Nanobody variants against a bacterial DUF4326 domain-containing protein

Target, a bacterial DUF4326 domain-containing protein: MPERIQQRRTAGWRKPENTVSVARPGPWGNPWRVGQSALIEWPYAAPTGTPVQVREVPVTAVLAVELYRIAIGPAADEVRAELAGKNLMCFCPLDQPCHADVLLEIANG

Starting nanobody (VHH): QLQLVESGGGLVQAGGSMRLSCAASRNIGSYEMGWHRQAPGKQRELVAKILFKKTDYADSVKGRFTISRDNTKNTVYLQMNSLKVEDTAVYYCAARDFITLEDYWGQGTQVTVSS

Computed backbone of the complex, before any changes:
């Protein structure tokens, strides 16, 4: 079963077999970083016809993943073709939301 | 505001190669980046686009052109090989923001392929 793996920078750490990095700055990296702000339409993900405005909001781990889910949608077939059956690694702690989870869901669902 | 500046255009003989660059004023990882072209008297057409690792090409350039991006340099490239006279056009860099639905365009760079 493909799983999310925490990529480490410590001496001696090695990438496990059958594992692909999805960390920045690679091609699957999440462009939204916790600790920055993003310009988004607000209310976020409002129903069609709801008035929205662009506002600057702080990027939390949850928001970074939700924005990634929207942006990656058109590339779902490429995600399946390249990443299905592979473990995905990123530097995010395993107890935090990570775009690698979105990629695992798309690739293997 | 995202600013896009194309470079690398010019005159090239048919059969030759050329690489276009598009420098962005900020991080491009959240955008679908693309190259469009417009030959005299024709409508602007998509040449290539890239979103994460998803690439798409116009049928007329498949196998000859390659789009790529370097997110650390905020730059998108178009490698053009086996150039033909019909590839002569102004080439535009474009970006689409899927969150705000805004499109951004460069001012274009001329590519002229001589026989």
């Amino acid at each position: 079963m493909p799983e999310r793996i925490q990529q480490r920078r410590t001496a001696g750490w090695r990438k496990p077999e059958n594992t692909v990095s999805v960390a920045r700055p690679g091609p699957w990296g999440n462009p939204w970083r916790v600790g920055q702000s993003a310009l988004i339409e607000w209310p976020y993900a409002a129903p069609t016809g709801t008035p929205v405005q662009v506002r600057e909001v702080p990027v939390t781990a949850v928001l970074a993943v939700e924005l990634y889910r929207i942006a990656i949608g058109p590339a779902a077939d490429e995600v399946r073709a390249e990443l299905a059956g592979k473990n995905l690694m990123c530097f995010c702690p395993l107890d935090q939301p990570c775009h690698a989870d979105v990629l695992l869901e798309i690739a293997n669902g | 505001q995202l600013q896009l500046v194309e470079s690398g255009g010019g005159l090239v003989q048919a059969g030759g190669s050329m690489r276009l660059s598009c420098a962005a004023s900020r991080n491009i990882g959240s955008y679908e980046m693309g190259w469009h072209r417009q030959a005299p008297g024709k409508q602007r057409e998509l040449v290539a686009k890239i979103l994460f690792k998803k690439t798409d090409y116009a049928d007329s350039v498949k196998g000859r052109f390659t789009i790529s991006r370097d997110n650390t340099k905020n730059t998108v490239y178009l490698q053009m090989n086996s150039l033909k006279v019909e590839d002569t056009a102004v080439y535009y860099c474009a970006a689409r923001d899927f969150i705000t639905l805004e499109d951004y365009w460069g001012q274009g760079t001329q590519v002229t392929v001589s026989s």

The starting binder lay across a target loop running through Pro25 to Trp32 and a neighbouring, largely helical surface. From CDR2, its Phe52 sat among target Trp28, Pro31, Tyr68, Ala71 and Ile72, while its Lys53 and Lys54 formed salt bridges with target Glu82 and Glu78, respectively. From CDR3, Phe98 and Ile99 rested on nonpolar residues nearby. Numbering is sequential along each chain and follows no antibody scheme. All structures and binding effects here are computed predictions and may be mistaken.

Trial 1, F52V+T100K, greatly reduced predicted binding relative to the start. The variant could not be placed reliably, so its contacts are unknown. Valine probably could not fill the aromatic and aliphatic pocket occupied by binder Phe52. Binder Thr100 had only grazed target Leu39 and Glu41, although the lysine may also have contributed.

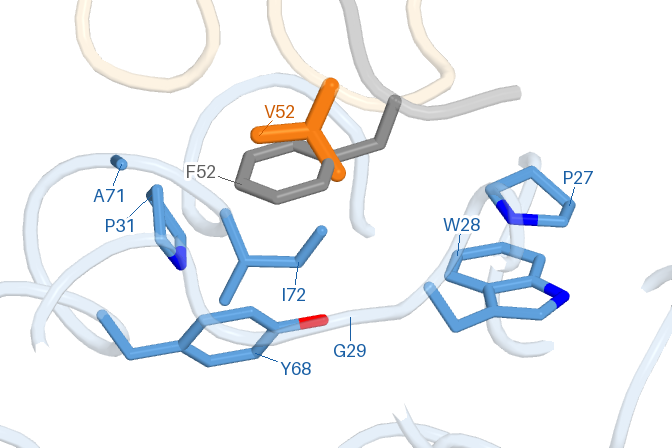
F52V beside target Trp28, Pro31, Tyr68 and Ile72, with the old side chain gray, the new one orange and target residues blue. These views use one predicted model apiece and draw its polar contacts as dashes; only those that persist from model to model count as bonds in the text.

Trial 2 made F98M+I99P in the starting design, and predicted binding was greatly improved. Binder Phe98 had lain against target Pro74, and binder Ile99 against target Trp32, Ile40, Leu67 and Ile70. In a shifted pose, both new residues settled on target Pro31 and Trp32, and the backbone of binder Pro99 hydrogen-bonded to that of Leu39 in a target strand. Binder Leu101 also reached that leucine, while binder Lys54 lost its salt bridge. Proline restricts the backbone and may have held CDR3 in a shape suited to the strand, but neither substitution was tested alone. Both were carried forward.

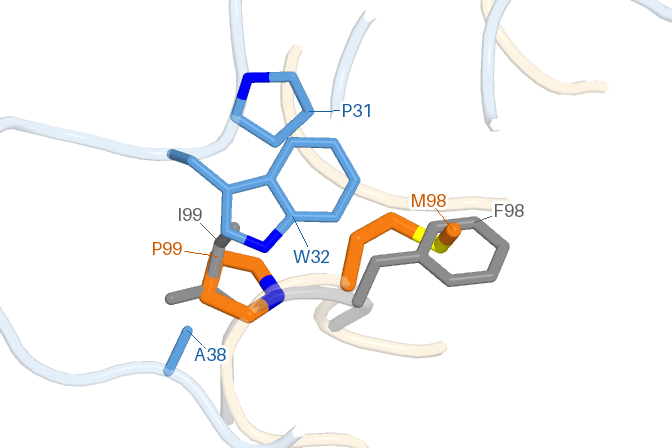
F98M+I99P near target Pro31, Trp32 and Ala38, with the old binder laid onto the new pose.

In trial 3, N27E+G29D+L101I improved predicted binding over the trial 2 design. Binder Asn27 and Gly29 in CDR1 had merely brushed target Pro25. The new Glu27 formed salt bridges with target Arg24 and Arg33, and the new Asp29 lay against target Arg24 and Pro25 and hydrogen-bonded to the backbone of target Gly26. Binder Asn71, in the framework, gained a hydrogen bond to the same glycine, while binder Ile101 simply kept the contact with target Leu39. Acidic side chains meeting a basic patch seem the likeliest explanation. All three substitutions joined the best design so far.

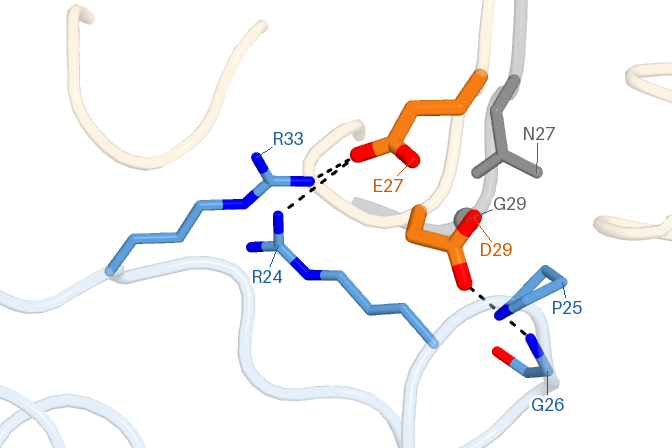
N27E+G29D with target Arg24, Pro25, Gly26 and Arg33.

With S30F+K53R in trial 4, predicted binding was sharply reduced, and no dependable pose emerged. Binder Ser30 had sat against target Pro31, where a phenyl ring may not fit. Binder Lys53 had run along target Pro27, Trp28 and Glu78 to pair with Glu82, and arginine keeps that charge but has a broader tip. Crowding at either position was plausible, and neither substitution was kept.

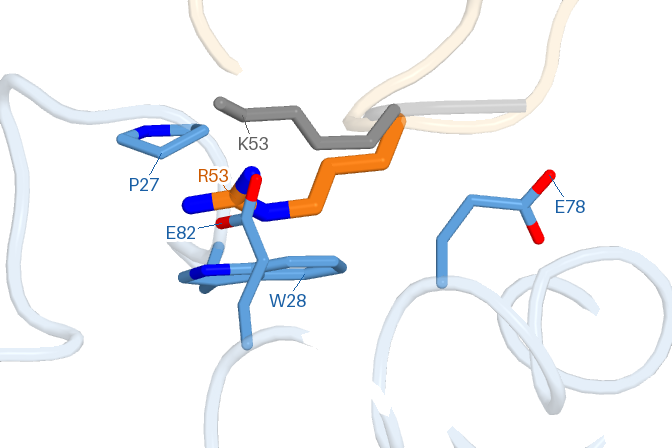
K53R near target Pro27, Trp28, Glu78 and Glu82, with the variant laid onto the earlier design's pose.

Trial 5, D29Y+F52W+K54Y, greatly reduced predicted binding and was set aside. Its placement was uncertain, leaving only the old contacts as a guide. Tryptophan may have overfilled the pocket around binder Phe52, and tyrosine at 29 removed an acid beside target Arg24. The other tyrosine put a ring where binder Lys54 had met target Pro74 and Ala75.

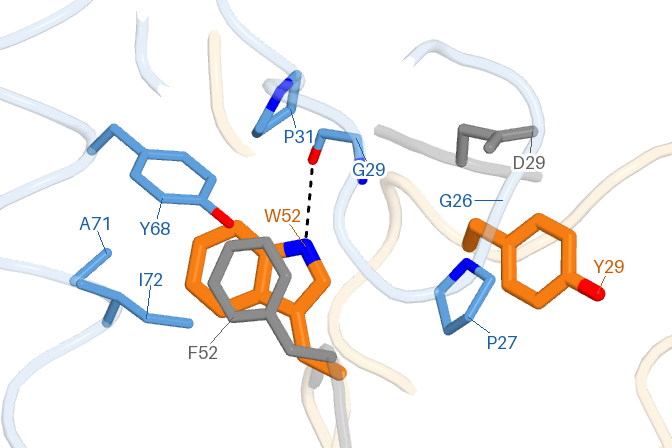
D29Y+F52W with target Gly26, Pro27, Pro31, Tyr68 and Ile72.

Trial 6 introduced E27N+S30D, which reduced predicted binding. Back as asparagine, binder residue 27 lost its salt bridges and only skimmed target Pro25. Binder Asp30 took over the pairing with target Arg24 and Arg33 while staying on Pro31. An acid at 30 thus appeared not to replace one at 27, perhaps because a charge so close to the proline is costly to strip of water. The best design so far kept Glu27 and Ser30.

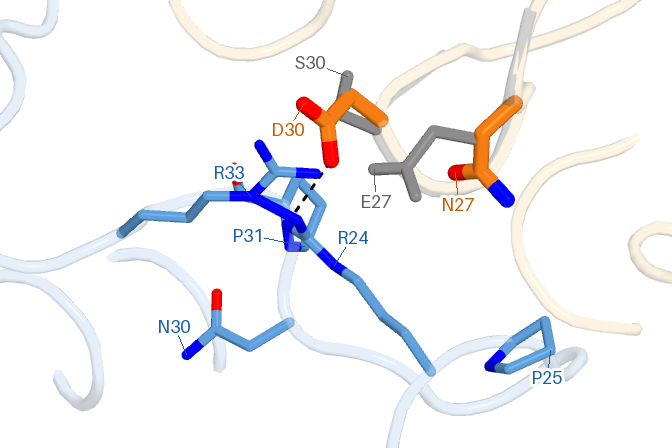
E27N+S30D with target Arg24, Pro25, Pro31 and Arg33.

K54W+P99V+T100L, in trial 7, left predicted binding much reduced. Binder Trp54 spread over target Trp28, Ile72, Ala75, Glu78 and Val79, and binder Leu100 met target Leu39, Ile40 and Val54. However, the pose shifted: binder Val99 lay on target Trp32 and Leu67 without proline's backbone hydrogen bond, and binder Glu27 parted from target Arg24, which paired with binder Asp29 instead. The added nonpolar contact apparently did not repay the rearrangement, and the variant was dropped.

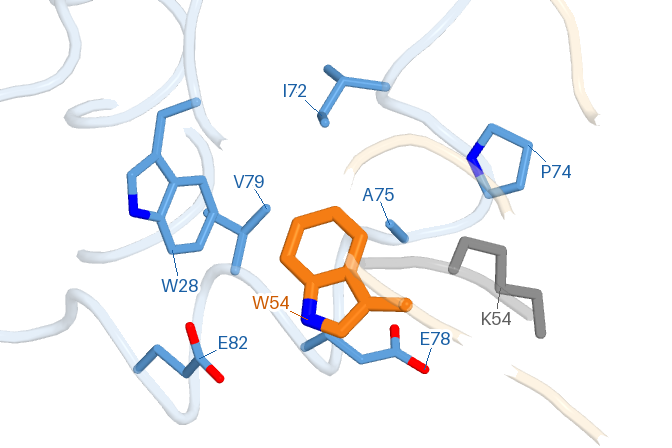
K54W among target Trp28, Ile72, Ala75, Glu78 and Val79.

Trial 8 tested S30I+F52M, and predicted binding was greatly reduced. No trustworthy complex was obtained. Flexible methionine may match target Trp28 and Tyr68 less well than a flat ring does, and branched isoleucine may have crowded target Pro31 where serine had fitted. Neither was retained.

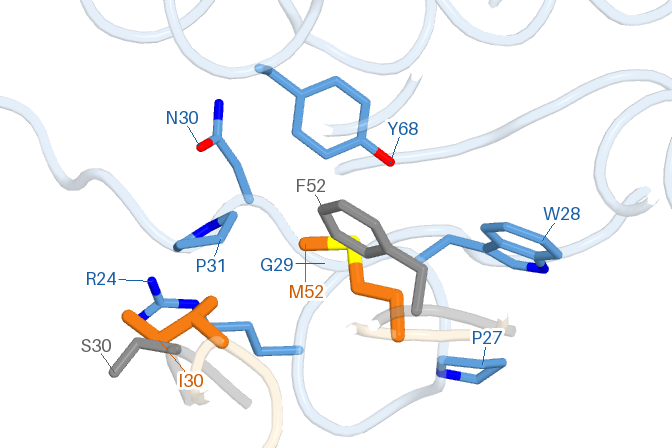
S30I+F52M near target Trp28, Pro31 and Tyr68, with the variant laid onto the earlier design's pose.

In trial 9, L51F+P99N+I101F strongly reduced predicted binding. Binder residue 51, previously just in reach of target Ala71, now covered target Pro31 and Trp32. Binder Asn99 no longer touched those residues, though it kept the backbone bond to target Leu39, and binder Phe101 extended to target Glu41 and Val54. Binder Phe52 lost target Trp28. A polar residue at 99 and a new ring beside 52 may have disturbed the central packing, and the set was discarded.

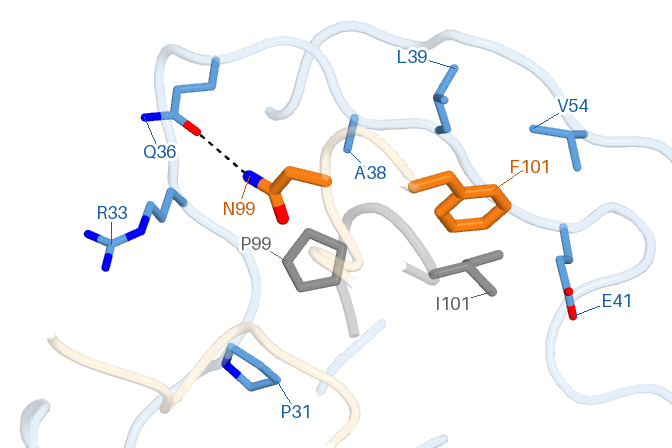
P99N+I101F with target Pro31, Ala38, Leu39, Glu41 and Val54.

After K53V+T100L+I101W in trial 10, predicted binding was essentially unchanged. Binder Val53 still lay against target Pro27, Trp28 and Glu78, but without lysine's salt bridge to Glu82. Binder Leu100 gained target Ser37 and Ala38, binder Trp101 added target Ile40 and Val54, and binder Lys54 paired with target Glu78. Meanwhile, binder Glu27 lost target Arg24 and binder Phe52 lost target Trp28. Gains and losses may have cancelled, so the Glu82 bridge looked dispensable in this combination. The trial 3 design remained the best design so far.

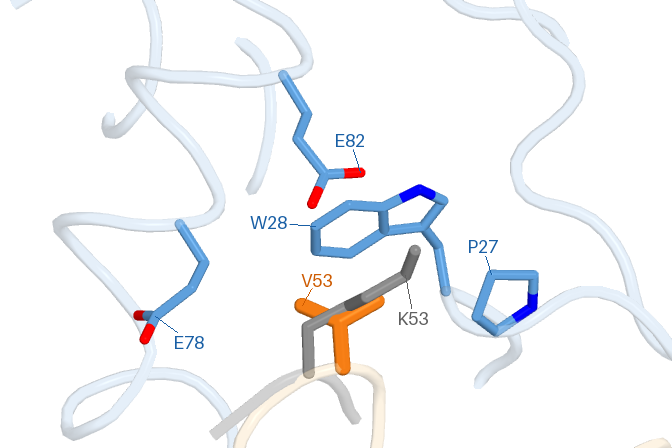
K53V with target Pro27, Trp28, Glu78 and Glu82.

Trial 11, E27L+F52Y+P99T, brought a large reduction in predicted binding and was not kept. Binder Leu27 could not pair with the target arginines, and binder Asn71 lost its hydrogen bond to target Gly26. Binder Tyr52 stayed in the pocket but lost target Pro31, while binder Thr99 held the backbone bond and lost target Ala38. A looser hold on the basic loop probably mattered, though the hydroxyl at 52 and the missing proline may have too.

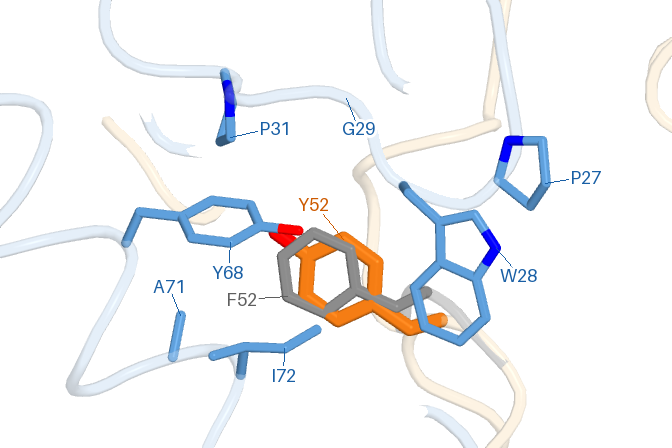
F52Y among target Trp28, Pro31, Tyr68, Ala71 and Ile72.

Trial 12 combined L51H+F52M+M98V, and predicted binding was greatly reduced. The variant had no reliable pose and was dropped. Binder Leu51 had been peripheral, so the likelier causes were the loss of the ring at 52 and a valine at 98 too short to follow methionine onto target Pro31 and Trp32.

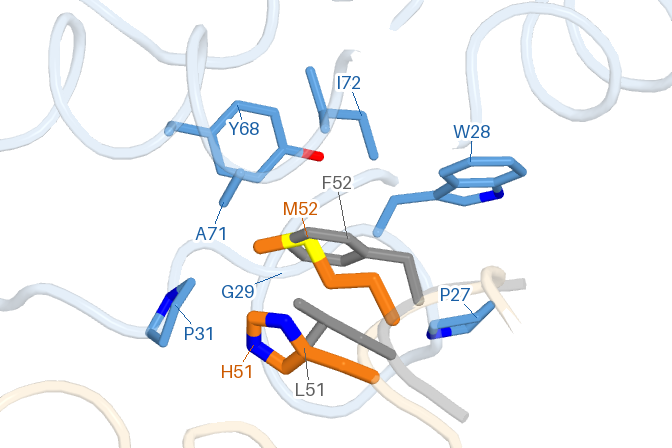
L51H+F52M with target Trp28, Pro31, Tyr68 and Ala71.

In trial 13, M98Y+P99V sharply reduced predicted binding. Both binder residues left target Pro31 as the pose shifted: the tyrosine went to target Pro74, and the valine lay on target Trp32, Ile40, Leu67 and Ile70. The backbone bond to target Leu39 disappeared, as did the bridge from binder Glu27 to target Arg24. This resembled the starting arrangement, suggesting that an aromatic residue at 98 with a branched one at 99 steers CDR3 into a less favorable position. The binder kept Met98 and Pro99.

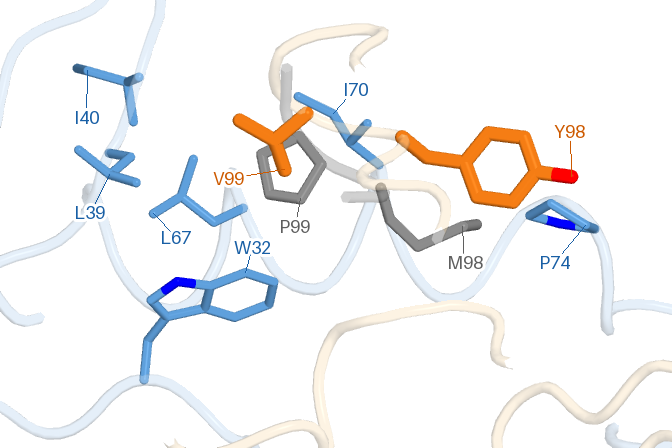
M98Y+P99V near target Trp32, Ile40, Leu67, Ile70 and Pro74, with the old binder laid onto the new pose.

With L51V+K53Y+P99M in trial 14, predicted binding was much reduced. The binder could not be positioned with confidence, so no new contacts explain the result. Tyrosine may have been too bulky for the lysine's place beside target Pro27 and Trp28, and methionine would have freed the backbone that proline restrained. None of these was carried forward.

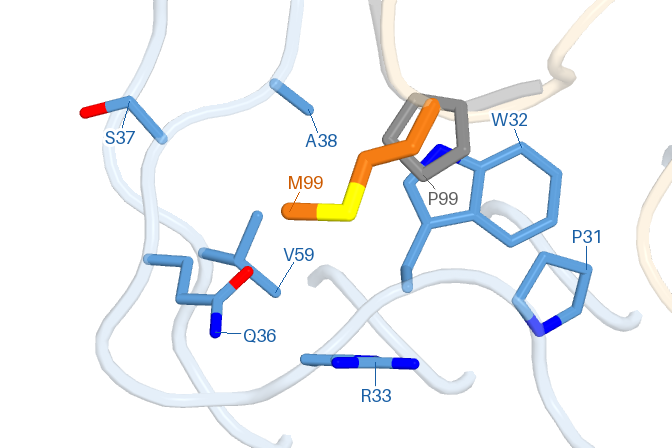
P99M with target Pro31, Trp32, Ser37 and Ala38.

Trial 15, K53S+P99V, greatly reduced predicted binding and was set aside. Binder Ser53 kept only target Trp28 of the lysine's partners, although binder Lys54 paired with target Glu78. Binder Val99 reproduced proline's contacts, including the backbone bond, yet binder Asp29 and Asn71 lost their hydrogen bonds to target Gly26, the asparagine switching to target Pro25. Since valine at 53 had been tolerated in trial 10, serine may have offered too little nonpolar surface, but a cost from losing proline's rigidity could not be excluded.

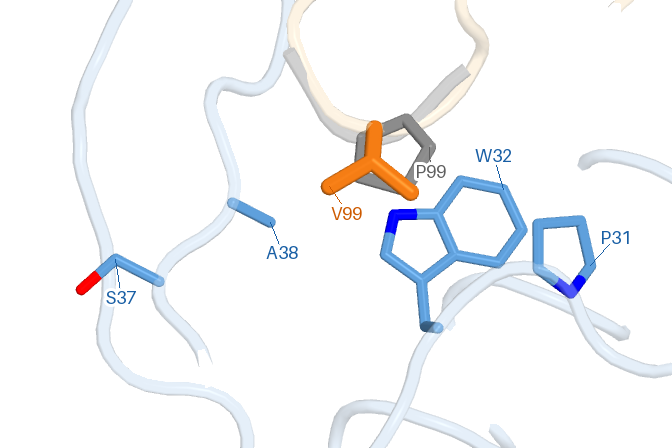
P99V with target Pro31, Trp32, Ser37 and Ala38.

Trial 16 made D29Q+P99Y, and predicted binding was strongly reduced. In a shifted pose, binder Tyr99 exchanged proline's contacts for target Ile40, Glu41, Tyr44, Leu67 and Ile70. Binder Gln29 hydrogen-bonded to the backbone of target Pro27 and Gly29 instead of Gly26. Binder Glu27 lost its salt bridges, and binder Phe52 lost target Pro31. The large ring may have found room only by pulling the rest of the interface out of register.

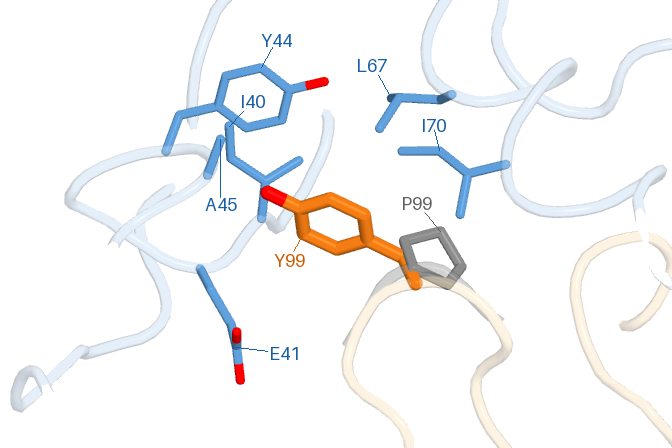
P99Y near target Ile40, Glu41, Tyr44, Leu67 and Ile70, with the old binder laid onto the new pose.

The best design overall was that of trial 3, carrying N27E+G29D+F98M+I99P+L101I. Its predicted binding was greatly improved over the start, and its interface was modelled with confidence.

Final sequence: QLQLVESGGGLVQAGGSMRLSCAASREIDSYEMGWHRQAPGKQRELVAKILFKKTDYADSVKGRFTISRDNTKNTVYLQMNSLKVEDTAVYYCAARDMPTIEDYWGQGTQVTVSS

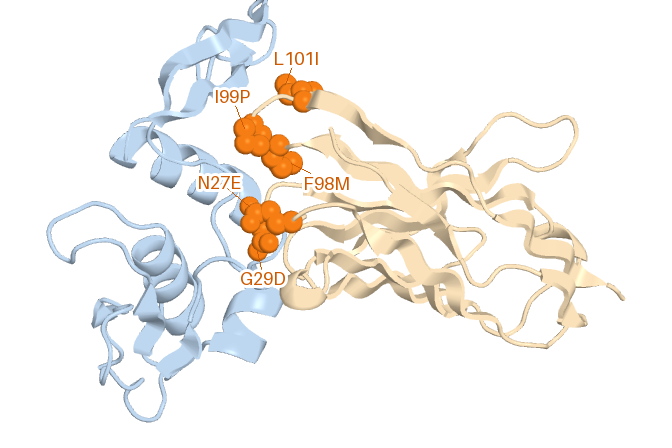
The whole final complex, with the target pale blue, the binder pale orange and the side chains that differ from the start as orange spheres.

The predictions favored a snug nonpolar centre flanked by matched charges, although every substitution came with others and single-position preferences remain inferences. At the centre, they favored binder Phe52 among target Trp28, Pro31, Tyr68, Ala71 and Ile72, and every variant with a smaller, larger, more flexible or hydroxylated side chain there fared far worse. In CDR3, they favored flexible Met98 and rigid Pro99 on target Pro31 and Trp32, with a backbone hydrogen bond to target Leu39, though keeping that bond did not by itself rescue a variant. In CDR1, they favored acids at 27 and 29, facing target Arg24, Arg33 and the Gly26 backbone, with a small, neutral serine at 30.

There appeared to be more latitude at binder 53, 100 and 101, where lysine, threonine and isoleucine could together give way to valine, leucine and tryptophan. Either set kept an aliphatic chain against target Pro27 and Trp28 and a nonpolar side chain on target Leu39. The predictions argued against bulk at binder 30, against arginine, tyrosine or serine at 53, against an aromatic ring at 98, and against replacing Phe52 or Pro99. They also disfavored extra hydrophobic contact that came with moving the binder away from the target's strand and arginines.